The target is a small protein containing DUF4926, a domain of unknown function.

Target sequence: MTLELYQDVALICDLPEYNLRAGDIATLIDFVPHPRNGEEGCILEIFNAVGESLAVITVPRSKVEVLRSDEILSVRSLVKSS

The site considered here spans a helical turn (P16 to Y18), a strand surface that includes I29, V32, I43 and L54 to P60, and a loop running from P33 to R36.

The variants below descend from an antibody Fv with these chains: VH: QVQLQESGPGLVKPSETLSLTCTVSGFSVTDYKLHWVRQAPGKGLEWLGVINEEGKTEYNTPFTSRLTISVDTSKNQFSLKLSSVTAADTAVYYCARNEMTPEFHWGQGTLVTVSS VL: EIVLTQSPDFQSVTPKEKVTITCRASQSVYKILHWYQQKPDQSPKLLIKHATKLESGIPSRFSGSGSGTDFTLTINSLEAEDAATYYCQQQLLLIYTFGQGTKLEIK

A model of the two together, with the target as the first chain:
Amino acid sequence: MTLELYQDVALICDLPEYNLRAGDIATLIDFVPHPRNGEEGCILEIFNAVGESLAVITVPRSKVEVLRSDEILSVRSLVKSS
Amino acid sequence: QVQLQESGPGLVKPSETLSLTCTVSGFSVTDYKLHWVRQAPGKGLEWLGVINEEGKTEYNTPFTSRLTISVDTSKNQFSLKLSSVTAADTAVYYCARNEMTPEFHWGQGTLVTVSS
Amino acid sequence: EIVLTQSPDFQSVTPKEKVTITCRASQSVYKILHWYQQKPDQSPKLLIKHATKLESGIPSRFSGSGSGTDFTLTINSLEAEDAATYYCQQQLLLIYTFGQGTKLEIK
């Protein structure tokens, strides 16, 4: 399956500085070419569960994957409780 | 704690190769992107290049023919070689690391002077 | 290639004044623009990430704004210790670009 603009994709690695984990969902909003024929970049927008934008980031294409029909989404809290 | 320390000769003759080593502690050179950045006296920061976790390099365009970045995993070090130097290569050289965040962890910088 | 152009190149400022530094990108970088401070003989220090987010440990007098091509770093009530050179940096492309820098000096 191929990545398409404006679809949701899953991260395949943790991004702890953004409080993101492998399996978290982002929206693919654009591609950027590598300026020297390296790996293409994906521009991602990260939303919380109520649709507020948390970040816009660029990751290598290999760090995202399409969602599959054998997967189900769940929620993960971004806030720790004491 | 994360530390990066540049080492190498402070003086290099024109046309020779500038060679620097970055010794790191608190992390493995195989786990991060490793960068060299320089700053000529009184000038701005100039990104030179990066070697990624898989050993692939990307160099800034003016340096593609002269720059080599490499990793020595057994010593937990990475290095820079810049060939055919001129006075224009006189600068403070920084090593740095990141993953995908904007925060670089920087070395202290080392001045390299290119002079006969 | 993305070129970042800062303004001004240099500014002499009085303590407690409000200072504004701009960065203009040659194409949209969305919010993937960061601000660094560099004091003499020191390595650069991250101040603001993703255009607007204050890095941990940075005084609240620093703030960032902007999106797309036009970005601003603001220092509300300048302190003497803020004398430094400030750089914007983009991370939209997988290789990195710094602005040319803005030097602030205290009168």

Binder residues carry the prefix H: or L: for the heavy or light chain and are numbered sequentially along each chain, while target residues have no prefix. All structures and binding effects described here were computed, and none was observed experimentally.

## Trial 1: Position L:91

Changing Q to L at position L:91, in CDR-L3, was predicted to weaken binding. Neither this variant nor the starting design could be placed reliably on the target, so contacts offered no explanation. The starting design was kept.

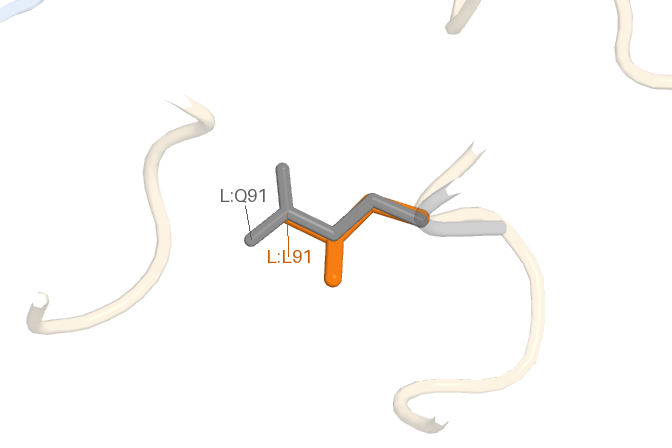
Q to L at L:91, with the old side chain gray and the new one orange; target residues, blue in these close-ups, are too distant to appear here. Dashes in these pictures mark polar contacts in a single prediction; the text counts only contacts that most of the models share.

## Trial 2: Position H:53

Replacing E with S at position H:53, in CDR-H2, was predicted to strengthen binding, and the mutation was carried forward. The complex now had a credible arrangement, although the serine made no consistent target contact. The benefit may have come from removing the charge or length of glutamate.

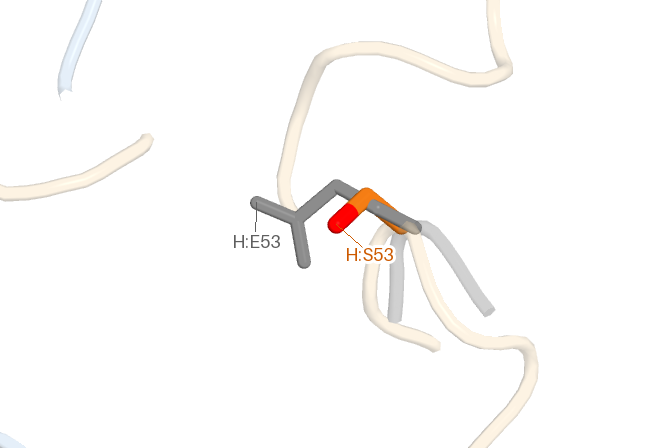
E to S at H:53, with the old binder laid onto the new pose and no target residue near enough to draw.

## Trial 3: Position L:93

L to N at position L:93 was predicted to be very harmful and was discarded. This CDR-L3 leucine had nestled against H34, G41, T58, V59 and P60, with a backbone hydrogen bond to T58. With asparagine, no reliable binding arrangement emerged. A polar amide was probably a poor substitute for leucine in so enclosed a spot.

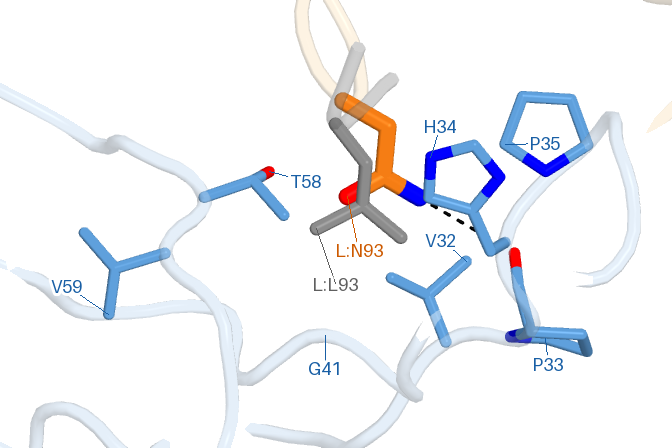
L to N at L:93, among target residues including H34, P35, G41, T58 and V59.

## Trial 4: Position L:30

Predicted binding weakened sharply with Y to L at position L:30, in CDR-L1, so the mutation was dropped. Tyrosine had rested against D30, V32 and I43 and hydrogen-bonded to the F31 backbone. The leucine variant could not be placed with confidence, leaving it unclear whether losing the ring or adding a branched side chain was responsible.

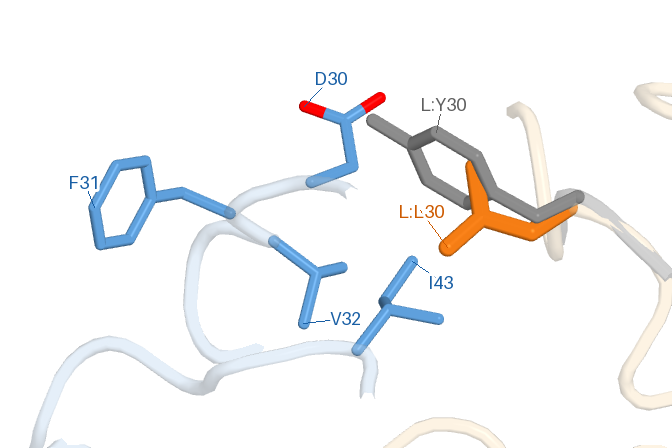
Y to L at L:30, with the variant laid onto the earlier pose beside target D30, F31, V32 and I43.

## Trial 5: Position H:31

D to F at position H:31, in CDR-H1, was predicted to weaken binding greatly and was not kept. Aspartate had only grazed P16, yet with phenylalanine the whole placement became uncertain. That faint contact does not explain so large an effect.

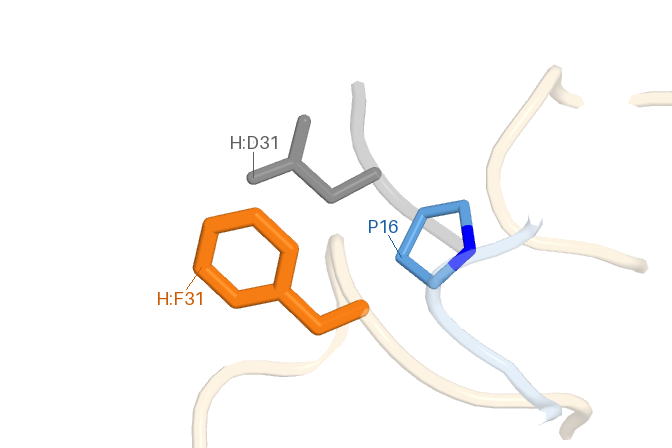
D to F at H:31, next to target P16.

## Trial 6: Position L:92

L to I at position L:92 was predicted to be helpful, giving a new best design so far. Leucine had only brushed V32, P35 and T58, whereas isoleucine sat against V32 and P35. The two side chains are the same size, so branching closer to the backbone probably suited this nonpolar patch better.

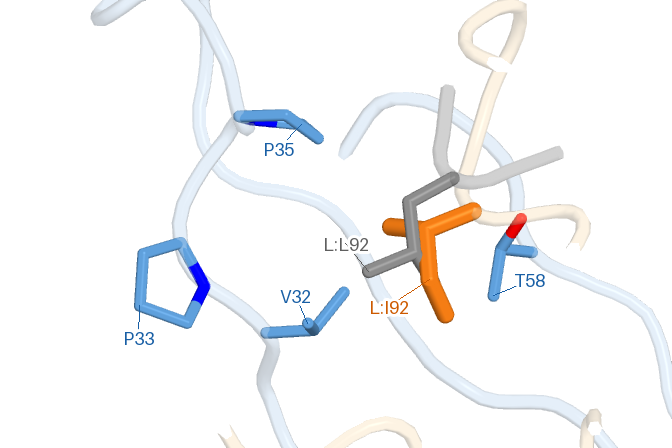
L to I at L:92, with target V32, P33, P35 and T58.

## Trial 7: Position H:100

In CDR-H3, M to D at position H:100 was predicted to be harmful, and methionine stayed. It had lain against Y18 and A55. Aspartate instead touched L15 and Y18 and formed backbone hydrogen bonds with E17 and Y18, but brought its negative charge close to E17. Neighboring H:E99 and H:T101 gained backbone hydrogen bonds to E17, while H:K33 lost its contacts with E17 and Y18. Repulsion and lost packing plausibly outweighed the added bonds.

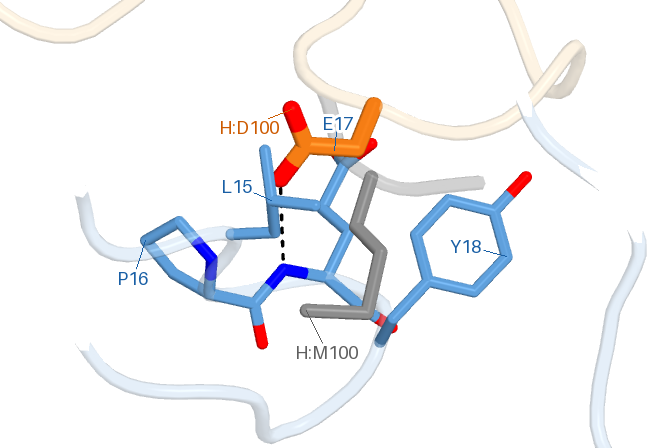
M to D at H:100, with the old binder laid onto the new pose near target L15, P16, E17 and Y18.

## Trial 8: Position L:32

Shortening I to V at position L:32 was predicted to weaken binding, so isoleucine was retained. It had packed against V56, while valine only skimmed V56 and T58. One carbon less apparently left this CDR-L1 residue too short to meet the strand snugly.

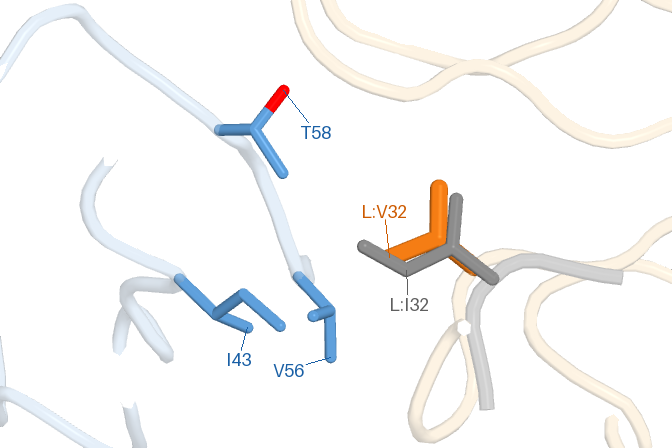
I to V at L:32, facing target I43, V56 and T58.

## Trial 9: Position L:91

Q to D at position L:91 was predicted to strengthen binding and joined the best design so far. Both residues made only marginal contact with T58. Elsewhere, L:Q27 gained a hydrogen bond to the P33 backbone and L:L93 reached P35, while H:K33 lost its packing against Y18. Aspartate may have helped indirectly, positioning the light-chain loops in a way leucine had not.

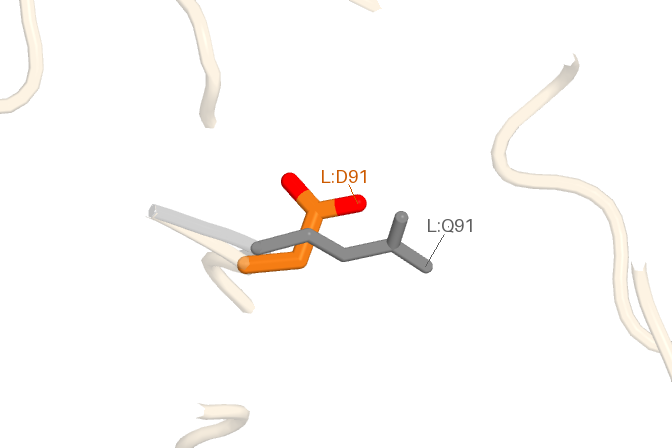
Q to D at L:91, with no target residue close enough to show.

## Trial 10: Position L:95

The mutation of I to E at position L:95 was predicted to be harmful and was set aside. Both side chains lay against P35 and R36. Glutamate even added a salt bridge to R36, and L:I32 gained contact with V56, so the contacts alone do not explain the result. One possibility is that stripping water from the carboxylate cost more than the salt bridge returned.

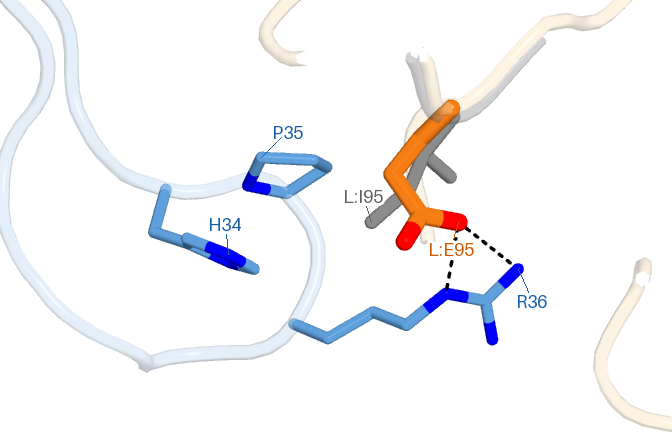
I to E at L:95, alongside target H34, P35 and R36.

## Trial 11: Position H:100

M to Y at position H:100 was predicted to weaken binding, and methionine again stayed. Tyrosine preserved the contacts with Y18 and A55, reached N19 and made a backbone-to-backbone hydrogen bond with E17. H:K33 also gained packing against Y18, and L:I32 against V56. These gains do not account for the outcome, though flexible methionine may fit here with less strain than a rigid ring.

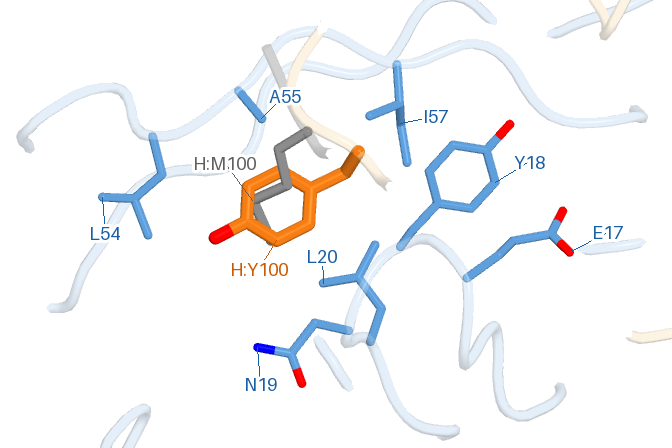
M to Y at H:100, among target residues including E17, Y18, N19, L54 and A55.

## Trial 12: Position H:53

S to V at position H:53 was predicted to be harmless but no improvement, so serine remained. Serine by now lightly touched P16 and E17, and valine packed against P16. H:K33 gained a hydrogen bond to the E17 backbone, and L:L94 met E17 and Y18. Together with trial 2, this suggested that a small, uncharged residue was sufficient, perhaps because it avoided repelling E17.

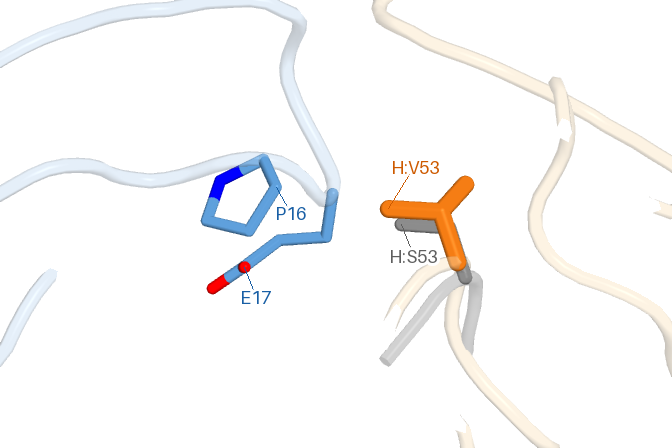
S to V at H:53, beside target P16 and E17.

## Trial 13: Position L:30

Y to G at position L:30 was predicted to strengthen binding and was carried forward. In the preceding design, tyrosine leaned on I29 and I43, whereas glycine scarcely reached D30, V32 and I43. However, L:K31 now met I29, L:Q27 hydrogen-bonded to the H34 backbone, and H:K33 to the E17 backbone. Glycine's small size or backbone freedom may have let CDR-L1 settle against the target. Leucine offered neither, although it was tried in an earlier design.

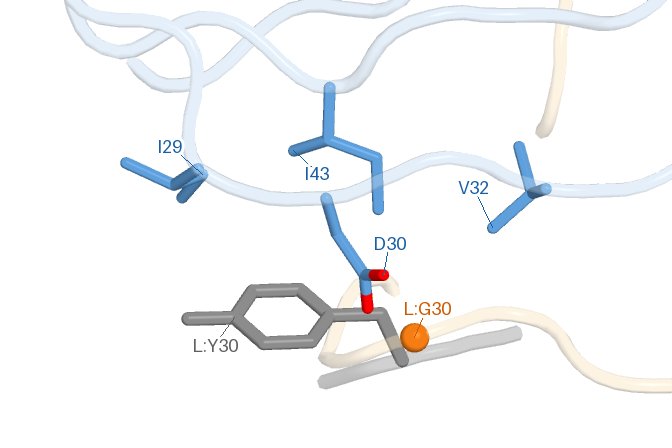
Y to G at L:30, with target I29, D30, V32 and I43.

## Trial 14: Positions H:33 and H:99

K to L at position H:33 and E to G at position H:99 were together predicted to be helpful, and both were kept. Lysine had touched E17 and hydrogen-bonded to its backbone, while leucine lay against E17 and Y18. Glycine gave up glutamate's hydrogen bond and packing with N19 and only brushed E17 and Y18.

Nearby, H:S53 gained contact with P16 and a hydrogen bond to E17, H:M100 reached L54, and H:E54 left P16. Removing two long, charged side chains may have improved the fit around the helical turn, but neither mutation can be credited alone.

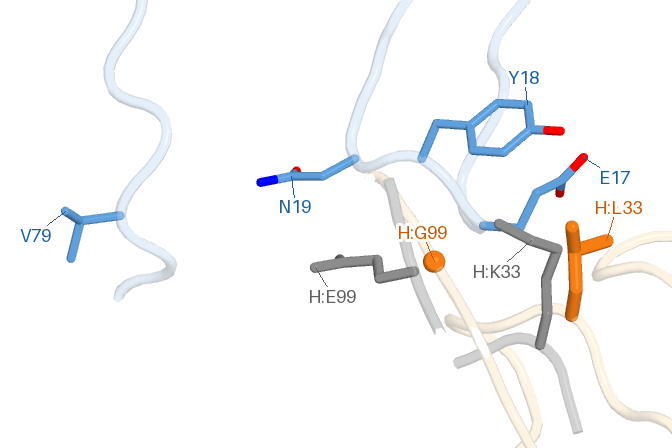
K to L at H:33 and E to G at H:99, with target E17, Y18, N19 and V79.

## Trial 15: Position L:31

Predicted binding was essentially unchanged by K to F at position L:31, and lysine stayed. Both residues contacted I29 and V56, and the ring also reached I43. H:M100 gained contact with Y18, while L:I32 lost its packing against T58. The hydrocarbon stretch of lysine may already have covered this patch adequately.

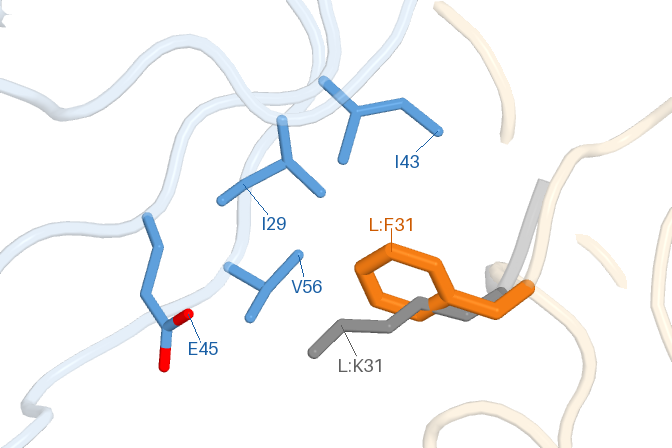
K to F at L:31, near target I29, I43, E45 and V56.

## Trial 16: Position H:59

Y to Q at position H:59, in CDR-H2, was predicted to be neutral and was not adopted. Both versions made a backbone hydrogen bond to R36, which probably explains why the side chain mattered little.

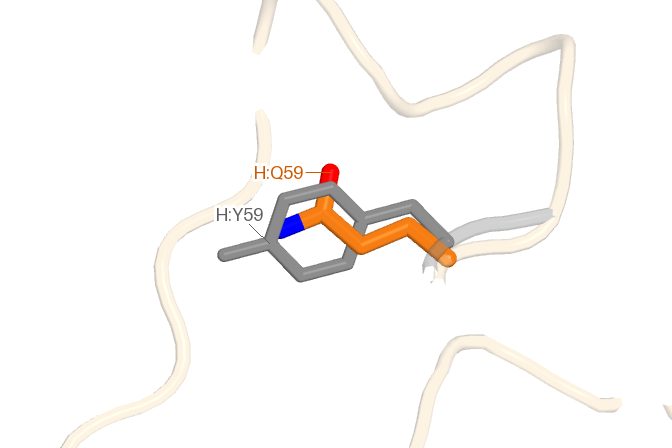
Y to Q at H:59, with no target residue within drawing distance.

## What the predictions favor

The best design overall came from trial 14 and was predicted to bind far better than the start. It carried H:L33, H:S53, H:G99, L:G30, L:D91 and L:I92.

Final sequences: VH: QVQLQESGPGLVKPSETLSLTCTVSGFSVTDYLLHWVRQAPGKGLEWLGVINSEGKTEYNTPFTSRLTISVDTSKNQFSLKLSSVTAADTAVYYCARNGMTPEFHWGQGTLVTVSS VL: EIVLTQSPDFQSVTPKEKVTITCRASQSVGKILHWYQQKPDQSPKLLIKHATKLESGIPSRFSGSGSGTDFTLTINSLEAEDAATYYCQQDILLIYTFGQGTKLEIK

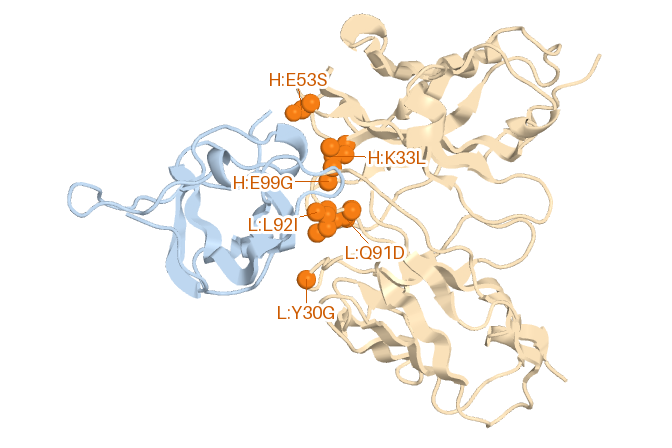
The final complex, with the target pale blue, the binder pale orange and the side chains that differ from the start as orange spheres.

The predictions favor an interface centered on aliphatic CDR-L3 residues: L:L93 between the target's loop and the T58 to P60 strand, L:I92 against V32 and P35, and L:I95 against P35 and R36. In the final model, R36 also formed salt bridges with H:E58 and L:E1, though neither position was varied.

On the strand surface, they favor the reach of isoleucine at L:32, glycine at L:30, and either lysine or phenylalanine at L:31. Aspartate is preferred at L:91 despite little direct contact. Around the helical turn, they favor a small, uncharged residue at H:53 and the pairing of H:L33 with H:G99, while H:M100 extends to L54 and A55.

They argue most strongly against asparagine at L:93, leucine at L:30 and phenylalanine at H:31, and also against leucine at L:91 and valine at L:32. Acids at L:95 or H:100 and tyrosine at H:100 are disfavored too: each added a salt bridge or hydrogen bonding, yet was predicted to bind less well than the nonpolar residue it replaced.